The starting design was a 122-residue nanobody modelled against a bacterial arsenate reductase, lying across one of the enzyme's helices and the loops and strand beside it.

Target sequence: MKRYLLWHNPRCSKSREALALLAGRGIEAEIVDYLGQPPSPARLRELLRKLGGDPRALVRFKEDEAKALGLKPDDERSPAGWADLLAEHPRLIERPVLEHGDRAVIGRPPEKLLELL

Starting nanobody: EVQLVESGGGLVQPGGSLRLSCAASGFTISKYLMAWYRQAPGKGRELVAGIFTDGGTFYADSVKGRFTISRDNAKNTLYLQMNSLRPEDTAVYYCAAIRISFRGGRGNATYWGQGTLVTVSS

This is the structural model for those sequences.
């Protein structure tokens, strides 16, 4: 439970804001480049476990890629099923996400990340 | 030695404008995420605006449309143009430089200026 990991898209304004918010609180997070180095299904199952709650919160259903796959917000597949899907389609992963120890939070709005501090 | 020096603060009436400057030495600002923060009495330090290494900008919702962040890489200086100022903008404003690292096990480093006071009052 040592380091902060930020799942980050440098082209996303909310992800950019997240970096600056954490810095303002003295947190120097390590960046998870999930688009450049797509995570494994096992890594995503771990993230979903740390997030808790509905795994669909990690899914960007409004993306064109999600619509092309026919994904619906009422799809009740297992967390493992969602992890497999997100590993194949990393652009569908919601961001930013902050991991610390055995917890994680999706930063929408980015200020929610401060709950882990 | 890395140094950030803010200037341009002062007393201004509501609706007025100020331009803050942050002169950097010891590093090249274009290689850092540069940002402005503010801290009002009794409150935590809050993000105001940032400019990423590629020039993309972002703003806190409370200042969007009123404040503009910019940089002059030739002068190694960061700016904050503050328009339509309100009493709730009263704070000490800080410049910061954030080094971003993708190397495993290492966090990003942040360097801070000493601050410049902005007071918005009738």

Every structure and binding verdict here comes from computation, not measurement. Residues are numbered sequentially along each chain, without an antibody numbering scheme.

The nanobody's framework residues Tyr37, Leu47 and Trp112 covered Ala20, Leu21 and Gly24 of the target helix. In CDR2, Phe52 rested against target Arg16, Asp54 formed a salt bridge with that arginine, and Phe58 lay over target Glu17 and Ala20. In CDR3, Ile98 and Ile100 met target Ala23 and Leu19, Phe102 reached target Ile31 and Asp33, and Asn108 hydrogen-bonded to the backbone of target Ala29.

The first variant carried Asp54→Ser/Asn108→Ser, and its predicted binding weakened relative to the start. Serine has neither the charge that paired with target Arg16 nor asparagine's reach toward target Ala29. The variant could not be placed reliably on the target, so neither edit could be singled out.

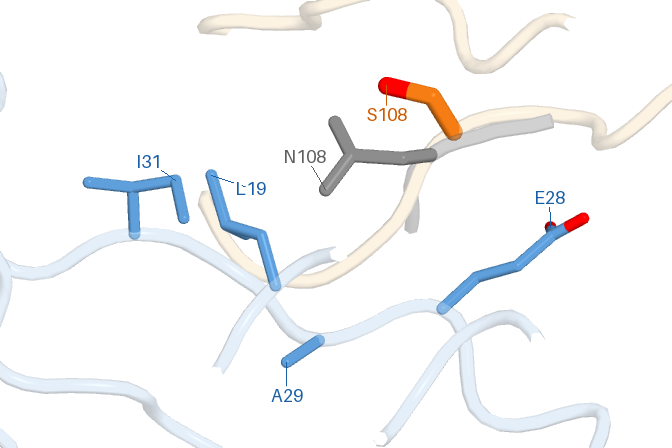
Asn108→Ser is laid onto the earlier design's pose, with the old side chain gray, the new one orange and target Leu19, Glu28, Ala29 and Ile31 blue. Only one of the repeated predictions is pictured each time, with dashes for its possible hydrogen bonds; the text follows the consensus of the predictions, so the two can differ.

For the binder carrying Phe52→Ile/Ile98→Trp, the modelled association was strongly disfavored relative to the start. No trustworthy pose emerged. Removing the ring beside target Arg16 may have hurt, as may putting a bulky tryptophan where isoleucine had fitted against target Ala23.

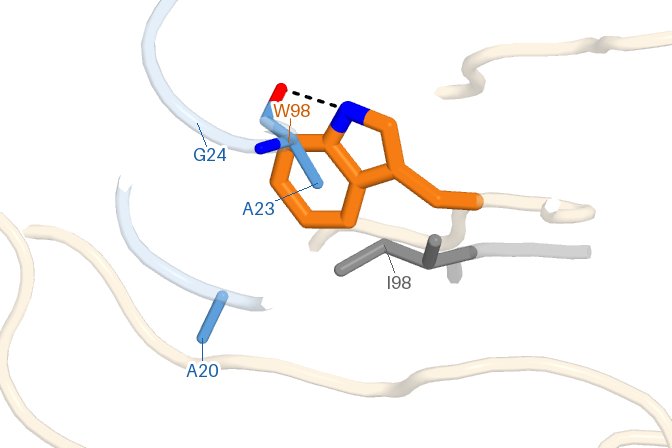
Ile98→Trp is shown with target Ala20, Ala23 and Gly24.

After Ser101→Gly, the predicted affinity was about the same. Serine had only grazed target Ile31, and glycine did likewise, suggesting that this side chain mattered little. The binder's Phe102 picked up contacts with target His8 and Pro10, but the starting design remained the best so far.

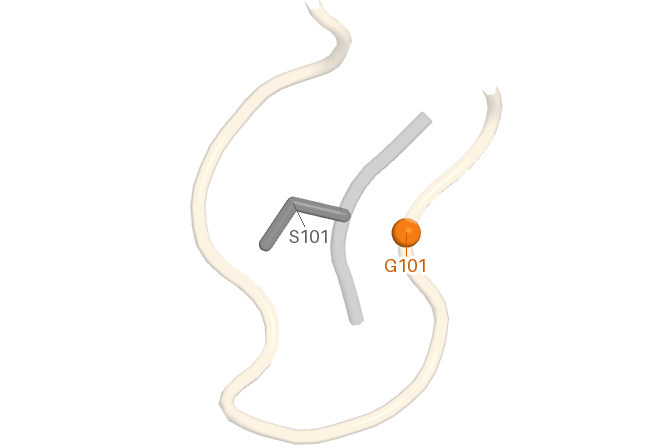
Ser101→Gly is shown with no target residue near enough to draw.

Asp54→Trp sharply weakened the computed affinity. It replaced the negatively charged partner of target Arg16 with a large neutral ring. Losing the salt bridge is a likely cause, although without a dependable pose, crowding could not be ruled out.

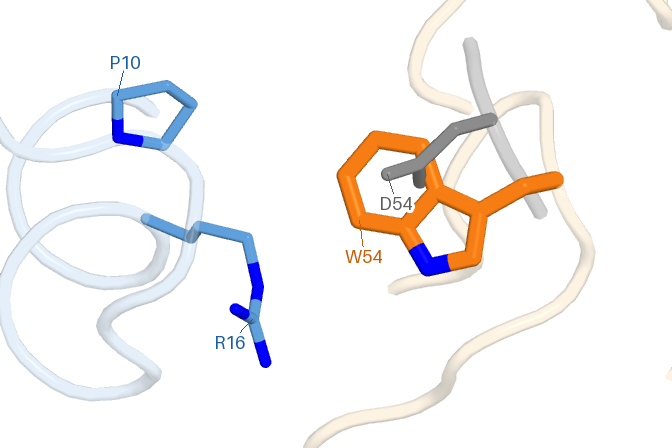
Asp54→Trp is shown with target Pro10 and Arg16.

Swapping in Phe52→Tyr/Gly56→Ser left the nanobody a stronger predicted binder. Tyr52 kept a ring against target Arg16, touched target Pro10 and hydrogen-bonded to target His8. Ser56 made a hydrogen bond to target Arg16, which glycine had scarcely reached. Each edit added a hydroxyl near a polar partner, so either or both could have helped, and both were carried forward.

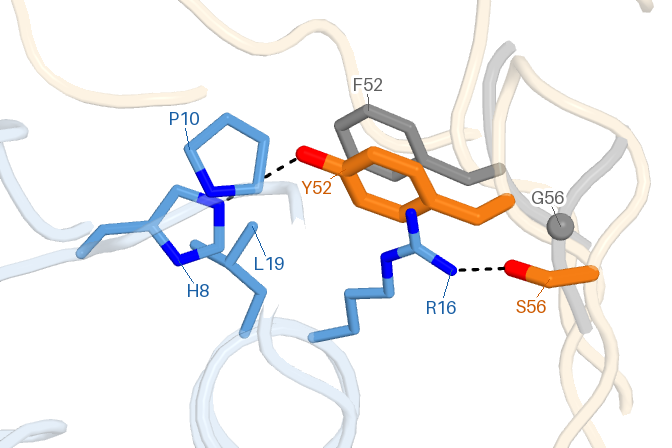
Phe52→Tyr/Gly56→Ser is shown with target His8, Pro10, Arg16 and Leu19.

With Phe102→Gln/Thr110→Met, modelled binding weakened relative to the best design so far. Phe102 had spread across target His8, Pro10, Ile31 and Asp33, whereas glutamine only brushed Asp33. Position 110 lost a backbone hydrogen bond to target Glu28, and methionine found no lasting partner. The loop between the edits also rearranged its backbone bonds, so the cost may have had several sources.

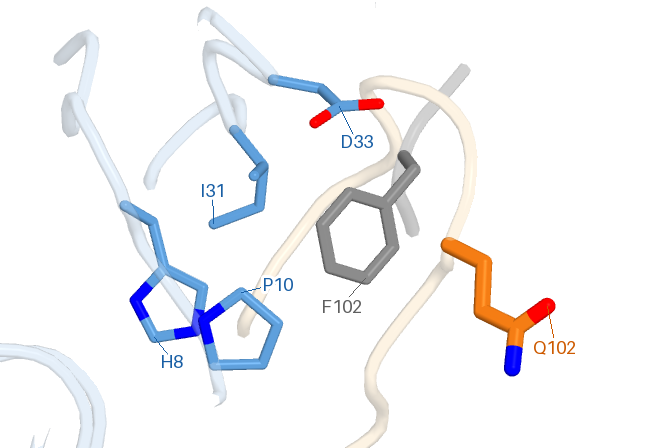
Phe102→Gln is shown with target His8, Pro10, Ile31 and Asp33.

For the binder carrying Asp54→Tyr/Asn108→Phe, the predicted association was disfavored. Tyr54 gave up the salt bridge and merely skimmed target Arg11 and Arg16. Phe108 left the hydrogen bonds with target Ala29 behind and settled against target Leu19, Leu22 and Ala23. That hydrophobic packing, even with a new salt bridge from binder Arg106 to target Glu28, apparently fell short of what was lost.

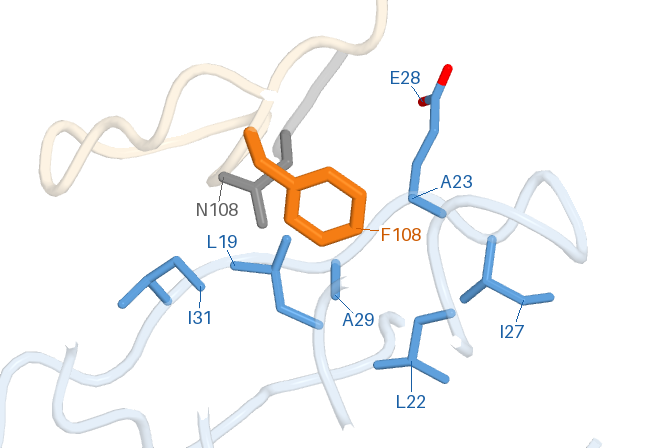
Asn108→Phe is shown with target residues including Leu19, Leu22, Ala23 and Ala29.

After Gly104→Pro/Gly107→Leu, the computed affinity was higher. Where Gly107 had made only glancing contact, leucine lay against target Arg3, Glu28 and Glu30. Charged side chains like these have carbon stems that a leucine can lean on. The backbone of binder Gly105 also gained a hydrogen bond to target Arg3. Pro104 hardly met the target, though replacing two flexible glycines may have steadied the loop. The pair joined the best design so far.

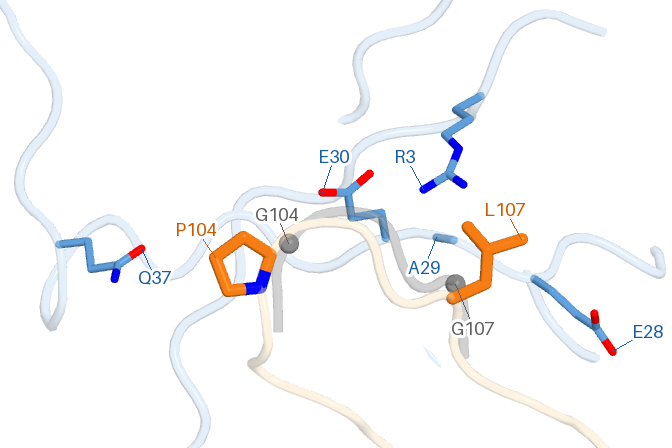
Gly104→Pro/Gly107→Leu is shown with target Arg3, Glu28, Ala29, Glu30 and Gln37.

Leu107→Pro left the predicted affinity essentially as it was. Proline kept the contact with target Glu28 but not those with Arg3 and Glu30. Either leucine's extra reach was worth little or proline's rigidity compensated. Leucine stayed.

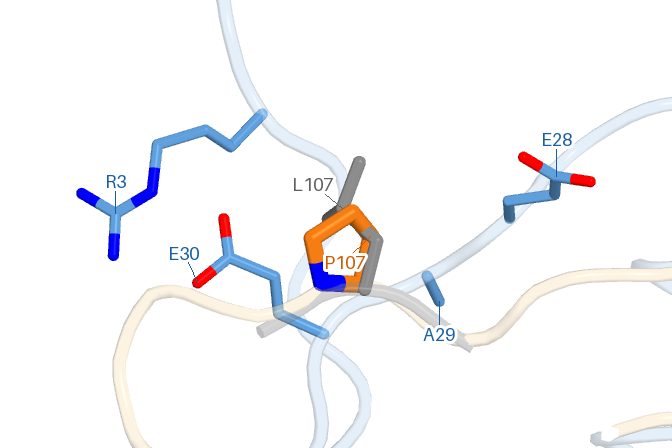
Leu107→Pro is shown with target Arg3, Glu28, Ala29 and Glu30.

Swapping in Leu107→Arg/Asn108→Ala gave a binder predicted to be about equally good. Arg107 touched only target Glu28, and binder Gly105 lost its bond to target Arg3. Ala108 gave up the side-chain hydrogen bond to target Ala29 and the contact with target Ile31, yet kept its backbone paired with Ala29. That pairing may therefore matter more than the side-chain bond. Neither edit was kept.

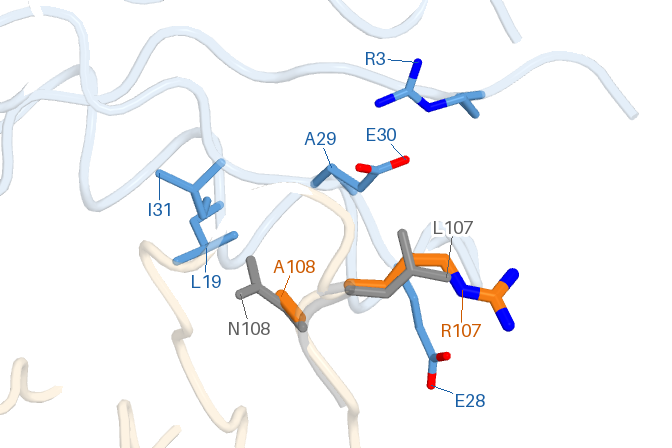
Leu107→Arg/Asn108→Ala is shown with target residues including Arg3, Glu28, Ala29 and Ile31.

With Tyr52→Leu/Phe102→His, computed binding weakened greatly. Leu52 still met target Arg16 but lost the hydrogen bond to His8 and the contact with Pro10, while the more polar His102 held no stable contact. Both original rings had converged on target His8 and Pro10, so the pair probably stripped that patch from two sides.

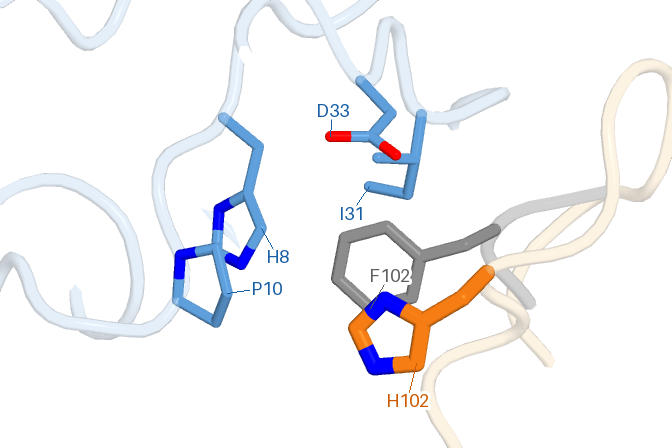
Phe102→His is shown with target His8, Pro10, Ile31 and Asp33.

For the binder carrying Asn108→Thr, the modelled association was favored over the best design so far. Threonine preserved the backbone pairing and side-chain hydrogen bond with target Ala29, along with the packing against target Ile31. The only addition was a contact between binder Leu107 and target Ala29, so the contacts explain little of the gain. Threonine's branched side chain favors an extended backbone, which may suit this pairing. The edit was carried forward.

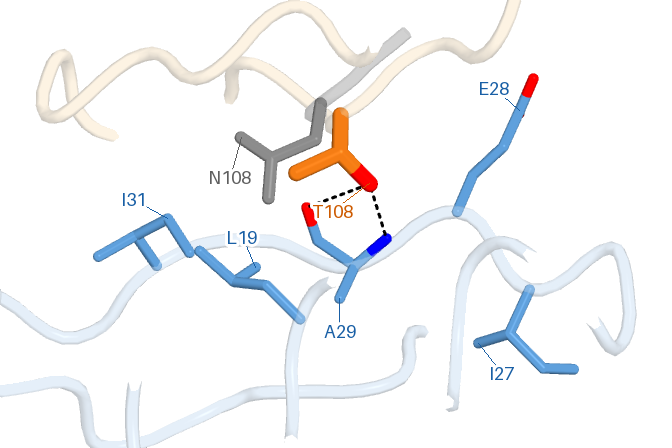
Asn108→Thr is shown with target Leu19, Ile27, Glu28, Ala29 and Ile31.

After Leu107→Ile, the expected affinity was about the same. Isoleucine traded target Arg3 and Glu30 for Leu19 and Ala23, and paired its own backbone with target Ala29. Elsewhere, binder Thr57 gained a backbone hydrogen bond to target Arg16, while binder Leu33 and Ile100 lost touch with target Leu19. Gains and losses seemed to cancel, and leucine was retained.

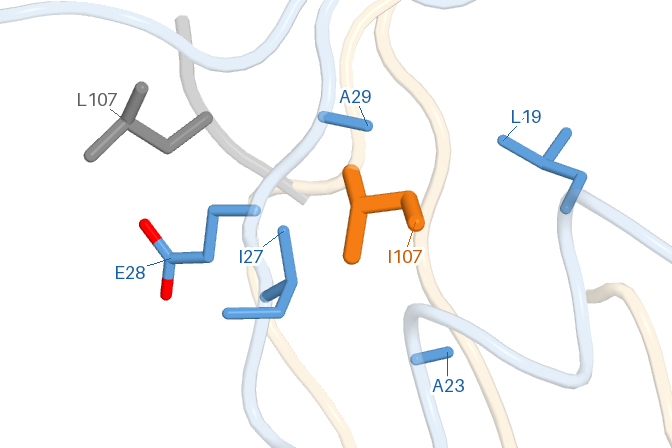
Leu107→Ile is shown with target Leu19, Ala23, Ile27, Glu28 and Ala29, the old binder laid onto the new pose.

Phe102→Tyr/Gly105→Leu severely weakened the predicted affinity. Tyr102 held none of phenylalanine's contacts. Leu105 exchanged glycine's backbone bonds to target Arg3 and Glu30 for packing and a backbone bond at target Ile31, and binder Leu107 shifted toward the target helix. Either the added hydroxyl or the loss of glycine's flexibility could have displaced the loop.

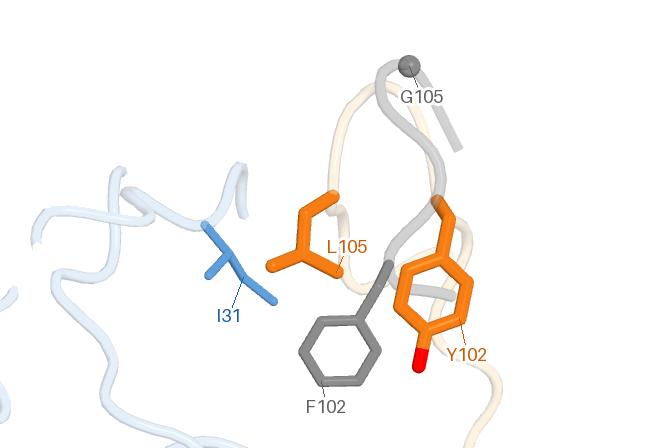
Phe102→Tyr/Gly105→Leu is shown with target Ile31, the old binder laid onto the new pose.

Swapping in Ser101→Gln/Leu107→Phe made the nanobody a weaker predicted binder. Gln101 found no consistent partner, and Phe107 kept leucine's contacts except the one with target Ala29. The cost may have arisen nearby: although binder Ile100 and Arg106 gained contact with target Ile31, Ile100 left target Leu19, and binder Phe102 slipped off target His8 and Pro10.

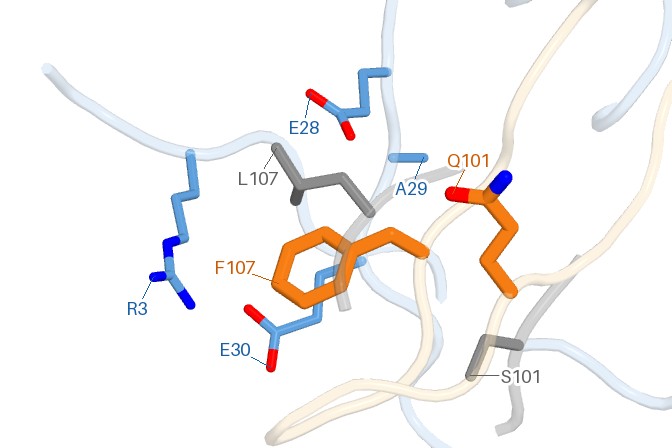
Ser101→Gln/Leu107→Phe is shown with target Arg3, Glu28, Ala29 and Glu30.

With Ile98→Leu/Thr108→Tyr, modelled binding fell far below that of the best design so far. Ile98 had fitted against target Ala20 and Ala23, and Thr108 had fastened the loop to target Ala29. Tyrosine may have been too large for that role, but the pose was too uncertain to tell, and the leucine could also have contributed.

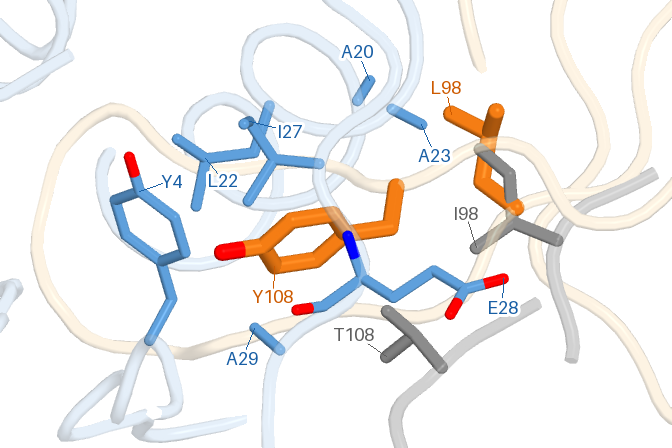
Ile98→Leu/Thr108→Tyr is laid onto the earlier design's pose, with target residues including Ala20, Ala23, Glu28 and Ala29.

For the binder carrying Thr108→Arg, the predicted association was heavily disfavored. Arginine lost the hydrogen bonds to target Ala29 and the packing on target Ile31, with no steady contact in their place. Binder Gly105 also switched its backbone bonding from target Arg3 and Glu30 to Ile31. A long, charged side chain seemingly could not be housed where threonine had sat, and the edit was dropped.

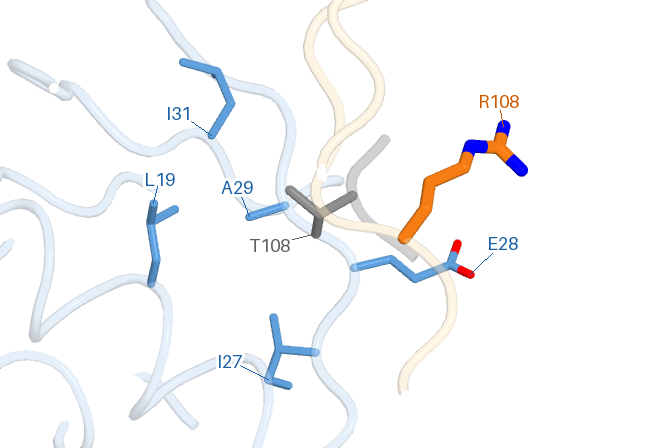
Thr108→Arg is shown with target Leu19, Ile27, Glu28, Ala29 and Ile31.

The best design overall carried Phe52→Tyr/Gly56→Ser/Gly104→Pro/Gly107→Leu/Asn108→Thr. Its predicted binding was far better than that of the start, and its interface was modelled with confidence.

Final nanobody: EVQLVESGGGLVQPGGSLRLSCAASGFTISKYLMAWYRQAPGKGRELVAGIYTDGSTFYADSVKGRFTISRDNAKNTLYLQMNSLRPEDTAVYYCAAIRISFRPGRLTATYWGQGTLVTVSS

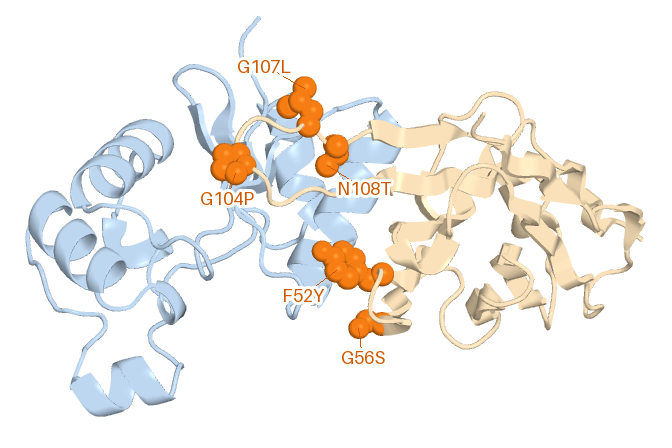
The final complex is shown with the target pale blue, the binder pale orange and the side chains that differ from the start as orange spheres.

Against this target, the predictions favor a binder that covers the helix from Leu19 to Gly24 with hydrophobic and aromatic side chains, here the nanobody's Leu33, Tyr37, Leu47, Phe58, Ile98, Ile100 and Trp112. Around target Arg16, they favor aspartate at binder position 54 for the salt bridge, with tyrosine at 52 and serine at 56 adding hydrogen bonds, though those two were introduced only together. Phenylalanine at 102 suits the target patch of His8, Pro10, Ile31 and Asp33. Glutamine, histidine and tyrosine all lost that packing, each alongside a second edit.

Binder position 108 appears to need a compact residue that keeps its backbone paired with target Ala29, and threonine did best. Position 107 is more forgiving, with leucine, isoleucine and proline faring alike in a loop that carried Pro104 and Gly105. The predictions argue against large rings in place of Asp54, bulky side chains at 108, and edits that pull Phe102 away from its patch.